# Mutating a minibinder against a Rhodobacterales NUDIX hydrolase

The target is a NUDIX hydrolase from Rhodobacterales.

Target sequence: MRPDPEHDDPSHAEGAAPSRSQYGALCWRKKGKHVEVLLITSRDTGRWLVPKGWPIDGLGGAGSAAREAFEEAGVEGEIAEQPLGYYSYVKARARQGKSREDLPCVVAVYPMRVGKLLDRYPERGERRRKWFTAAKAAAKVAEPELRQILAGCEAVLLSGHPADADRAPAAKA

Starting binder sequence: EDEEERLFRRLLSVMAIIVEMHFGEPPNEKTREFIRRVTREYISELRKKDLSPEETYHLVQRDKFREVVEYVERLRREAQ

A model of the two together, with the target as the first chain:
């Protein structure tokens, strides 16, 4: 779903946010007994993050995340239908041509098992991409909730497959 | 404007967005009231620990997201 000026206003008065939903892909591969996660750099600041973007018409959340993984990181693979979790960040928006308000964006993060890592893809050369262990990936990103998702992902991903990730183990609680 | 109030409004916005993403529809009024209550209560509890507003924000988001989701799941079951 893309933000729309007519849809952004109705709940503002009660502290509800405008729609600032994004979909991201936690691109992973199995390496021996552990997993590695593919991170990319942002275009403007060079910070490490997961591929992510706004809703794409006709593609649900998982589909949008998978498309961004292809476009930004050259990844093809299998994406889960359920996210591992959510993280937020604040993006300043210049509605009047100046930074003004804290506009939170929320990213739903979907696990995507990498099948192919392409040499040519739309944003090649505009971003770095690199494999990290789950722990190192968590240390590279800025958002605390994304750090938690990355630090905890290996146990979830290795316990089975994406469907098992949706079944909360009783031992966690 | 008070930094604490700004962070509180940000937390409410984030929780509402997450509910909409998780359930496919924006939170109803009962859910909004629940979010406000649990967020305010937890912020008050965390303030006793001498945390910065930013630290408080991230702990509330970390610890209360699941509680909000469970509340909405209960409401949806009861409506069936």
């Amino acid at each position: 779903m893309r933000p729309d000026p007519e849809h952004d206003d109705p709940s503002h008065a009660e502290g509800a946010a405008p729609s600032r939903s994004q979909y991201g892909a936690l691109c992973w591969r199995k390496k021996g007994k552990h997993v590695e996660v593919l991170l990319i750099t942002s275009r403007d600041t060079g910070r490490w993050l997961v591929p992510k973007g706004w809703p794409i018409d006709g593609l649900g959340g998982a589909g949008s995340a998978a498309r961004e993984a292809f476009e930004e990181a050259g990844v093809e693979g299998e994406i889960a239908e359920q996210p591992l979790g959510y993280y937020s960040y604040v993006k300043a928006r210049a509605r009047q041509g100046k930074s003004r308000e804290d506009l939170p964006c929320v990213v739903a993060v979907y696990p995507m098992r990498v099948g192919k890592l392409l040499d040519r893809y739309p944003e090649r050369g505009e971003r770095r991409r690199k494999w990290f262990t789950a722990a190192k990936a968590a240390a590279k990103v800025a958002e605390p909730e994304l750090r938690q998702i990355l630090a905890g992902c290996e146990a979830v991903l290795l316990s089975g497959h994406p469907a098992d990730a949706d079944r909360a183990p009783a031992a966690k609680a | 404007e008070d930094e604490e109030e700004r962070l509180f409004r940000r937390l409410l916005s984030v929780m509402a967005i997450i509910v909409e993403m998780h359930f496919g529809e924006p939170p109803n009024e009962k859910t909004r009231e629940f979010i406000r209550r649990v967020t305010r209560e937890y912020i008050s509890e965390l303030r006793k620990k001498d945390l910065s507003p930013e630290e408080t924000y991230h702990l509330v988001q970390r610890d209360k997201f699941r509680e909000v989701v469970e509340y909405v799941e209960r409401l949806r079951r009861e409506a069936q």

All structures and binding effects here are computed predictions, and none has been tested experimentally.

## I17F and R62K

Q: What happens when the binder changes I to F at position 17 and R to K at position 62?

A: The pair is expected to hurt badly. In the starting design, I17 in helix 1 rests against the target's V106, and R62 in helix 3 against its Q148. The mutant cannot be placed reliably on the target, so there are no new contacts to explain the loss. The starting sequence remains the working design.

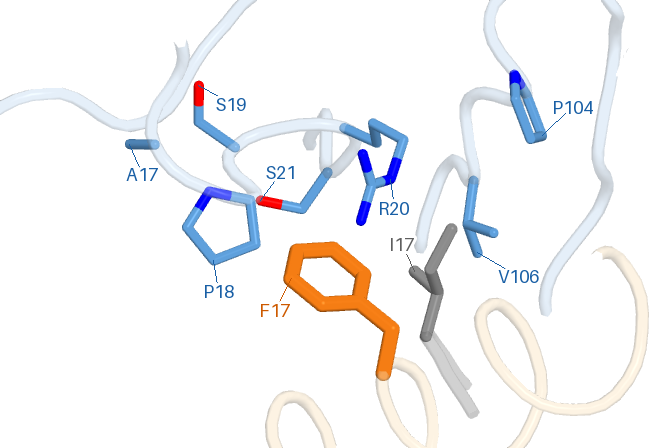
I17F near target R20, S21, P104 and V106, with the old side chain gray, the new one orange and the target's residues blue. Only one of the repeated predictions is pictured each time, with dashes for its possible hydrogen bonds; a bond that most other predictions lack is treated as absent in the text.

## R32N and Y57L

Q: How does the binder fare with R to N at position 32 and Y to L at position 57?

A: These mutations are expected to hurt, and are dropped. R32 in helix 2 only grazes target S11, while Y57 in helix 3 hydrogen bonds to target S88, which leucine cannot do. Neither replacement keeps a stable contact. The binder also moves, and its R10 loses a salt bridge to target D102.

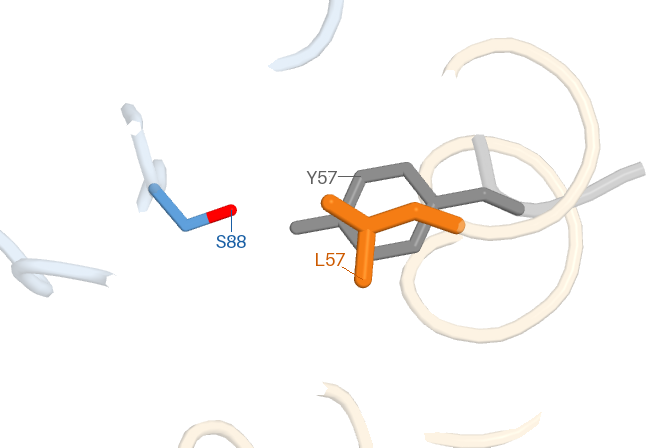
Y57L and target S88.

## I18P, M21L and R36S

Q: What about I to P at position 18, M to L at position 21 and R to S at position 36?

A: This mutant is expected to hurt severely and is discarded. Binder I18 touches target Y86 and V106, M21 reaches both of those plus S21, Y23 and A108, and R36 has no lasting contact. No dependable binding arrangement emerges afterward. Proline disrupts helices, making it a plausible culprit, though it is not tested alone.

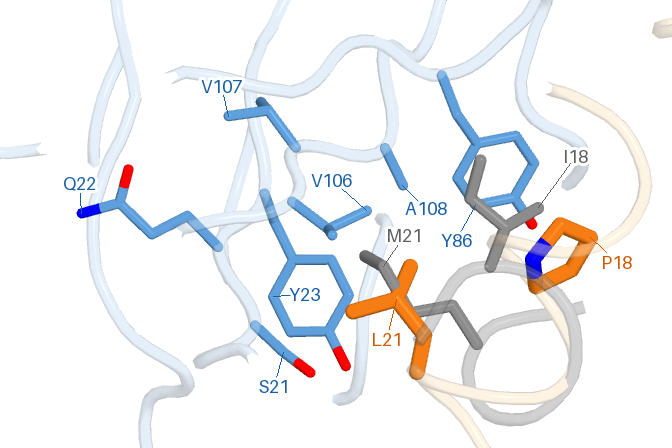
M21L and I18P near target S21, Y23, Y86, V106 and A108.

## I18S

Q: What does I to S at position 18 do by itself?

A: It is expected to hurt, so I18 stays. Where isoleucine sits firmly against target Y86 and V106, the small, polar serine hardly reaches them, and the binder repositions. This patch seems to need a sizeable hydrophobic side chain.

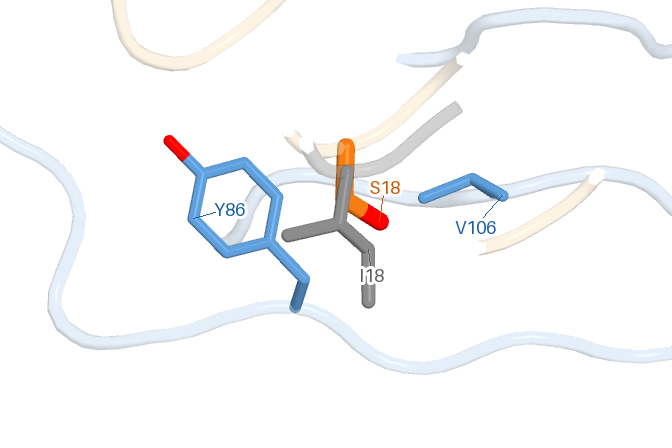
I18S beside target Y86 and V106.

## R32N

Q: And R to N at position 32 on its own?

A: Predicted binding is essentially unchanged, and the mutation is not kept. The faint contact with target S11 disappears and the binder moves, at no apparent cost. That points to Y57L as the likelier source of the earlier pair's loss.

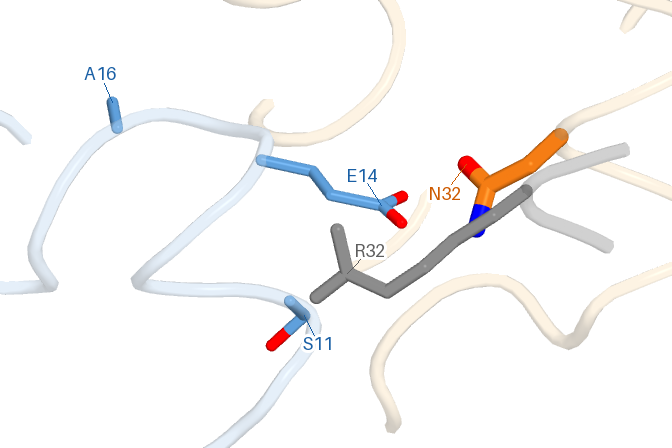
R32N near target S11, E14 and A16.

## R9K

Q: Does R to K at position 9 matter?

A: It is expected to make little difference, and R9 stays. The binder's placement changes, but this helix 1 position keeps its positive charge, and neither side chain engages the target consistently.

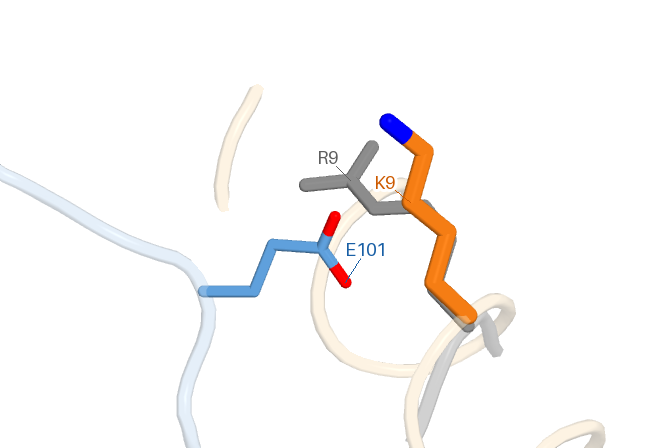
R9K and target E101.

## R10Y and R62N

Q: What comes of R to Y at position 10 with R to N at position 62?

A: Together they are expected to help, and this becomes the working design. Binder Y10 gives up arginine's salt bridge to target D102 but still lies against V90, D102 and P104, and adds a hydrogen bond to S88. A ring with a hydroxyl plausibly suits this mix of nonpolar and polar partners.

N62 loses arginine's contact with target Q148. As the binder resettles, its Y57 and Q61 stop hydrogen bonding to target S88, and its V14 leaves target V106. The gain comes despite these losses and cannot be assigned to either mutation alone.

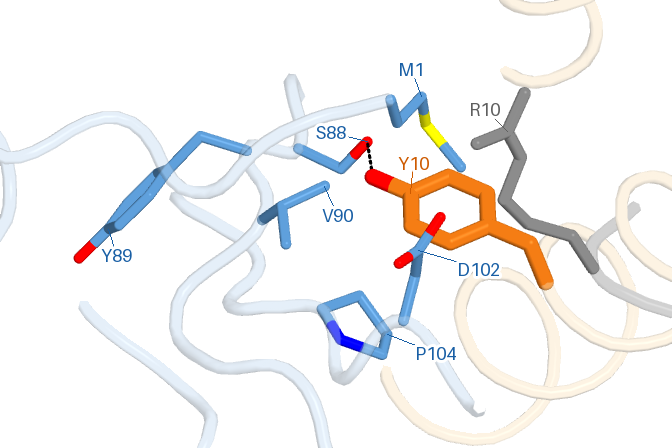
R10Y among target S88, V90, D102 and P104.

## S13E, H22M and Q61F

Q: How do S to E at position 13, H to M at position 22 and Q to F at position 61 play out?

A: The trio is expected to help, and all three join the working design. Binder E13 keeps serine's contact with target P104 and adds a salt bridge to the positively charged R20. M22 trades histidine's hydrogen bond to target Y86 for nonpolar contact with it. F61 touches target E145, whereas glutamine also touched Q148.

The binder moves again, restoring V14's contact with target V106 and Y57's hydrogen bond to target S88. Any of these changes could contribute.

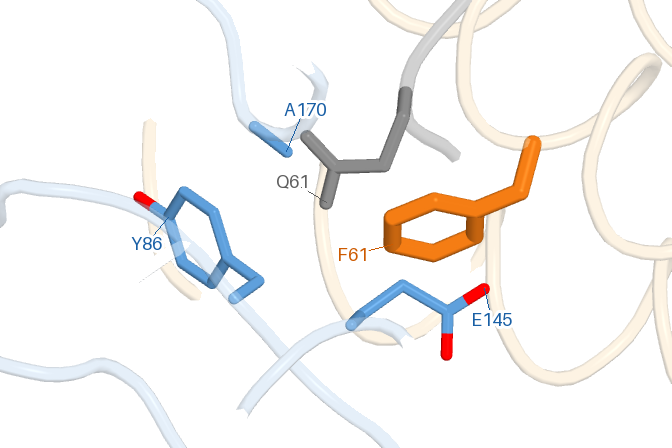
Q61F near target Y86 and E145, with the old binder overlaid on the new pose.

## F61D and F65V

Q: What follows from F to D at position 61 and F to V at position 65?

A: Both are rejected, as the pair is expected to hurt. In helix 3, F61 leans on target E145 and F65 on target Y86. D61 only brushes E145, perhaps because like charges repel, and V65 has no consistent partner. The binder shifts, losing hydrogen bonds from its Y57 to target S88 and from its N62 to target Q148.

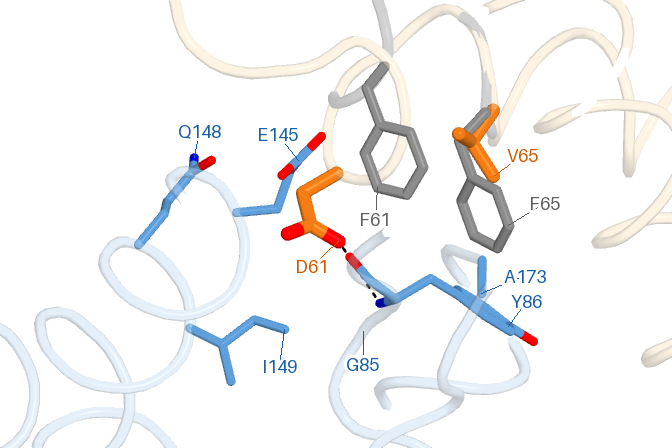
F61D and F65V near target Y86, E145, Q148 and I149, with the old binder overlaid on the new pose.

## E13I, E54M and F65N

Q: What if the binder takes E to I at position 13, E to M at position 54 and F to N at position 65?

A: This combination is expected to hurt and is set aside. I13 still touches target P104 but has no charge to pair with R20. M54 loses a marginal contact with target P144, N65 stays against target Y86, and binder H58 gains contact with target E145. The missing salt bridge is a reasonable suspect, though it is not isolated.

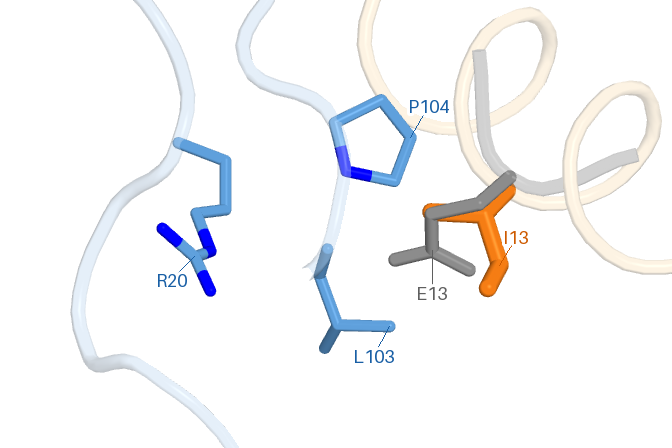
E13I beside target R20, L103 and P104.

## V14I

Q: What is the effect of V to I at position 14?

A: It is expected to hurt, so valine remains. Isoleucine keeps the contacts with target S88, P104 and V106 and adds C105, while binder H58 gains target E145. However, hydrogen bonds from binder Y10 to target S88 and from binder N62 to target Q148 disappear. The extra carbon may disturb an already snug fit.

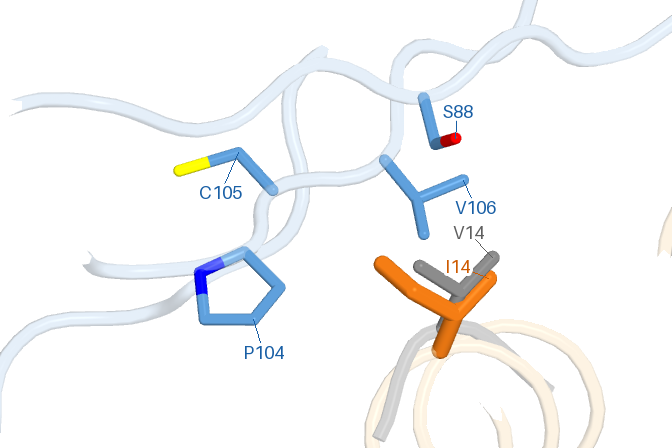
V14I among target S88, P104, C105 and V106.

## F65A

Q: How about F to A at position 65?

A: The mutation is expected to help and enters the working design. Alanine still touches target Y86, and the binder settles differently. Its M22 reaches target P83, its H58 meets target E145, and its Y57 switches hydrogen bond partner from S88 to E145, although N62's bond to target Q148 is lost.

Removing the ring may let helix 3 seat better. Valine and asparagine are also smaller than phenylalanine, but they came with other mutations that could have masked any benefit.

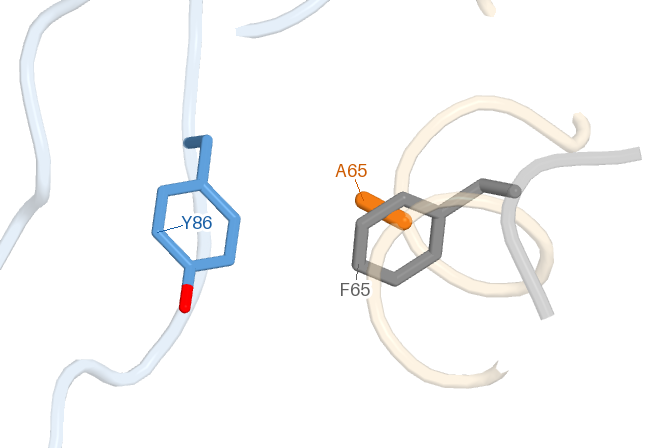
F65A and target Y86.

## M22Q, F61L and D63E

Q: Where do M to Q at position 22, F to L at position 61 and D to E at position 63 lead?

A: They are expected to hurt a great deal, and none is kept. Binder M22 touches target P83 and Y86, whereas Q22 only hydrogen bonds to Y86. F61 now spans target Y86 and E145, but L61 retains just E145. Position 63 has no firm contact either way.

Binder H58 gains a hydrogen bond to target E145, while N62 stops resting against target G85 and Y86. Thinner coverage around Y86 may explain the loss.

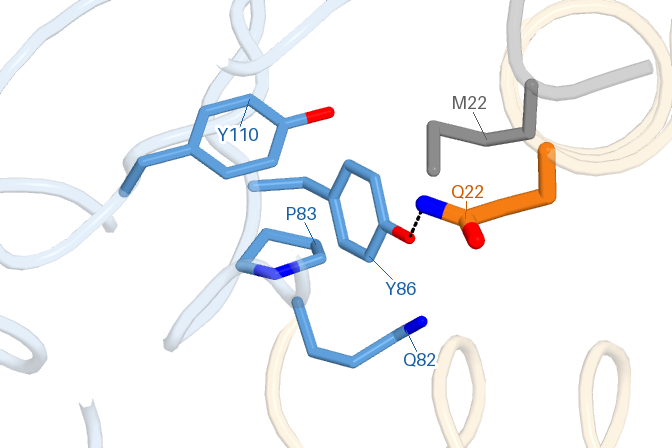
M22Q near target P83, Y86 and Y110.

## R6H, I18V and M21F

Q: What results from R to H at position 6, I to V at position 18 and M to F at position 21?

A: The set is expected to hurt sharply, leaving the working design as it is. H6 loses a glancing contact with target D102. The shorter V18 keeps target Y86 but not V106, and F21 also lets go of V106 while picking up Y110. Both replacements are hydrophobic, which suggests that reach and shape matter around V106 too.

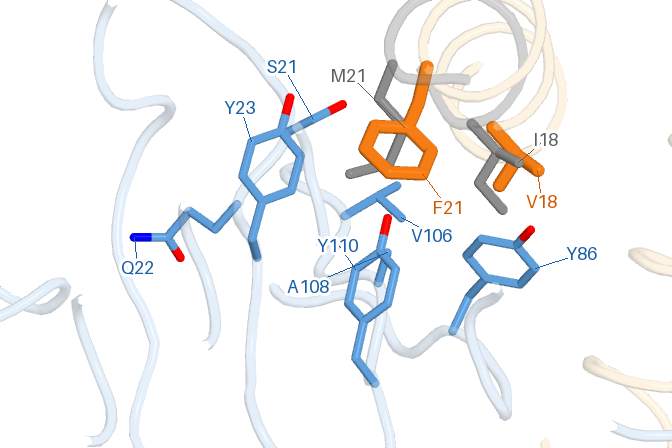
M21F and I18V near target Y23, Y86, V106, A108 and Y110.

## I17E and V60A

Q: How does the binder respond to I to E at position 17 and V to A at position 60?

A: This pair is expected to hurt heavily and is not adopted. Binder I17 lies against target R20, P104 and V106. Glutamate gains a hydrogen bond to target S21 but loses P104, and puts a charge beside nonpolar V106. Position 60 stays clear of the target.

Binder E13 also loses its salt bridge to target R20 and its contact with P104, and Y10 leaves target V90. A new hydrogen bond from binder H58 to target E145 apparently cannot compensate.

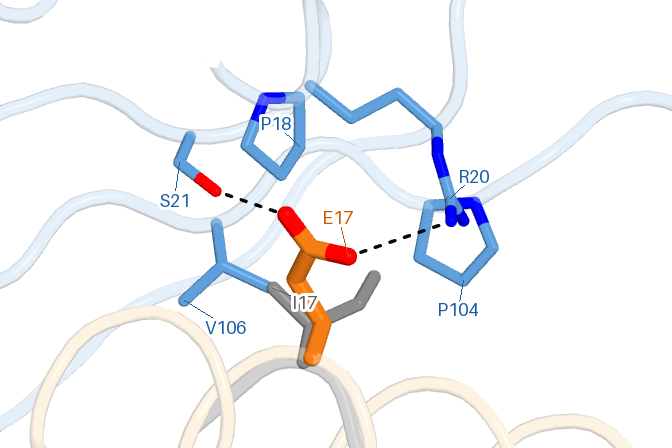
I17E among target R20, S21, P104 and V106.

## L51M, N62F and R66D

Q: What happens with L to M at position 51, N to F at position 62 and R to D at position 66?

A: The mutations are expected to hurt and are left behind. Binder N62 nestles against target G85 and Y86, hydrogen bonding to Y86's backbone. Phenylalanine's ring cannot make that bond and instead meets target E145, Q148 and I149. Loop position 51 makes no stable contact, and position 66 remains peripheral.

Binder F61 gains target Y87 and S88. H58 gains a hydrogen bond to target E145 but leaves Q148, and Y57 loses its bond to E145. The new contacts seem not to repay the lost ones.

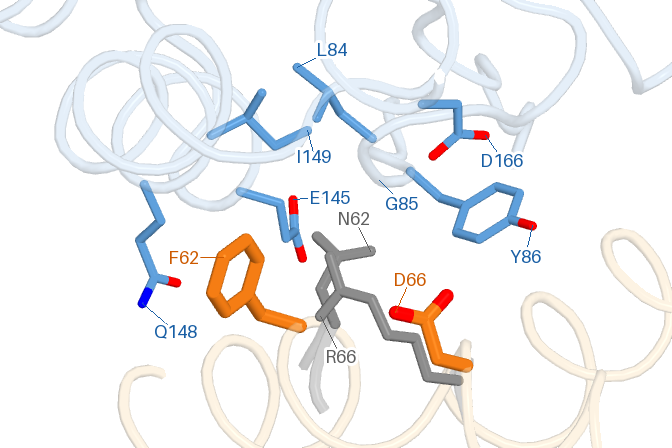
N62F and R66D near target G85, Y86, E145, Q148 and I149.

## V69W

Q: What does V to W at position 69 do?

A: It is expected to hurt, so V69 stays. Valine in helix 3 lightly touches target Y86, while tryptophan finds no lasting partner. Binder M22 loses target P83 and A65 loses target Y86, suggesting that the bulky ring unsettles its neighbors.

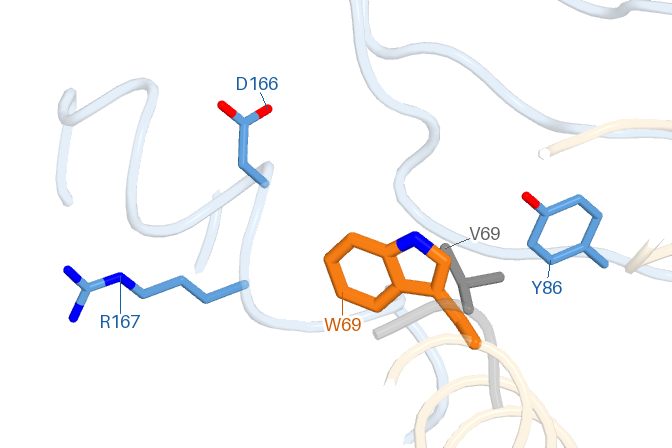
V69W near target Y86, D166 and R167.

## The resulting design

The best design overall carries R10Y, S13E, H22M, Q61F, R62N and F65A. It is predicted to bind far better than the starting design, with a confidently modeled interface.

Final binder sequence: EDEEERLFRYLLEVMAIIVEMMFGEPPNEKTREFIRRVTREYISELRKKDLSPEETYHLVFNDKAREVVEYVERLRREAQ

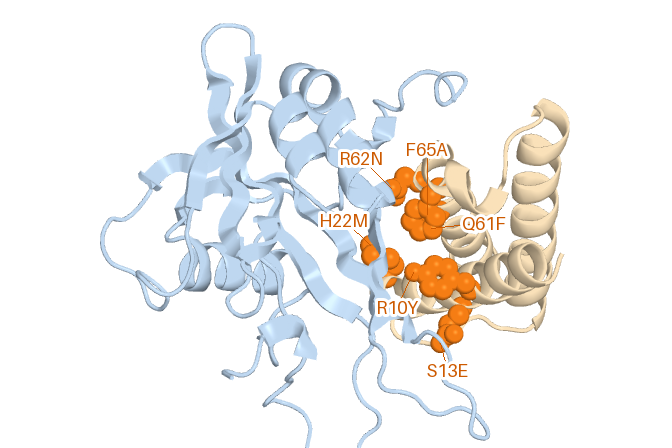
The final complex, with the target pale blue, the binder pale orange and side chains that differ from the start as orange spheres.

## What this target wants from a binder

The predictions favor a closely fitted hydrophobic face on binder helix 1. V14, I17, I18 and M21 converge on target V106, and I18, M21 and M22 cover target Y86. Alongside them, the favored design has a tyrosine at 10 hydrogen bonding to target S88 and an acidic residue at 13 pairing with target R20.

On helix 3, it uses Y57 to hydrogen bond to target E145, H58 against target P144, E145 and Q148, and an aromatic ring at 61 between target Y86 and E145. A small polar side chain at 62 bonds to Y86's backbone, and alanine does better than phenylalanine at 65. Binder positions 9 and 32 tolerate the substitutions tried.

Single mutations argue against extra bulk at 14 or 69 and against serine at 18. More tentatively, since they come only in combinations, the predictions disfavor proline in helix 1, acidic residues at 17 or 61, and phenylalanine at 17, 21 or 62.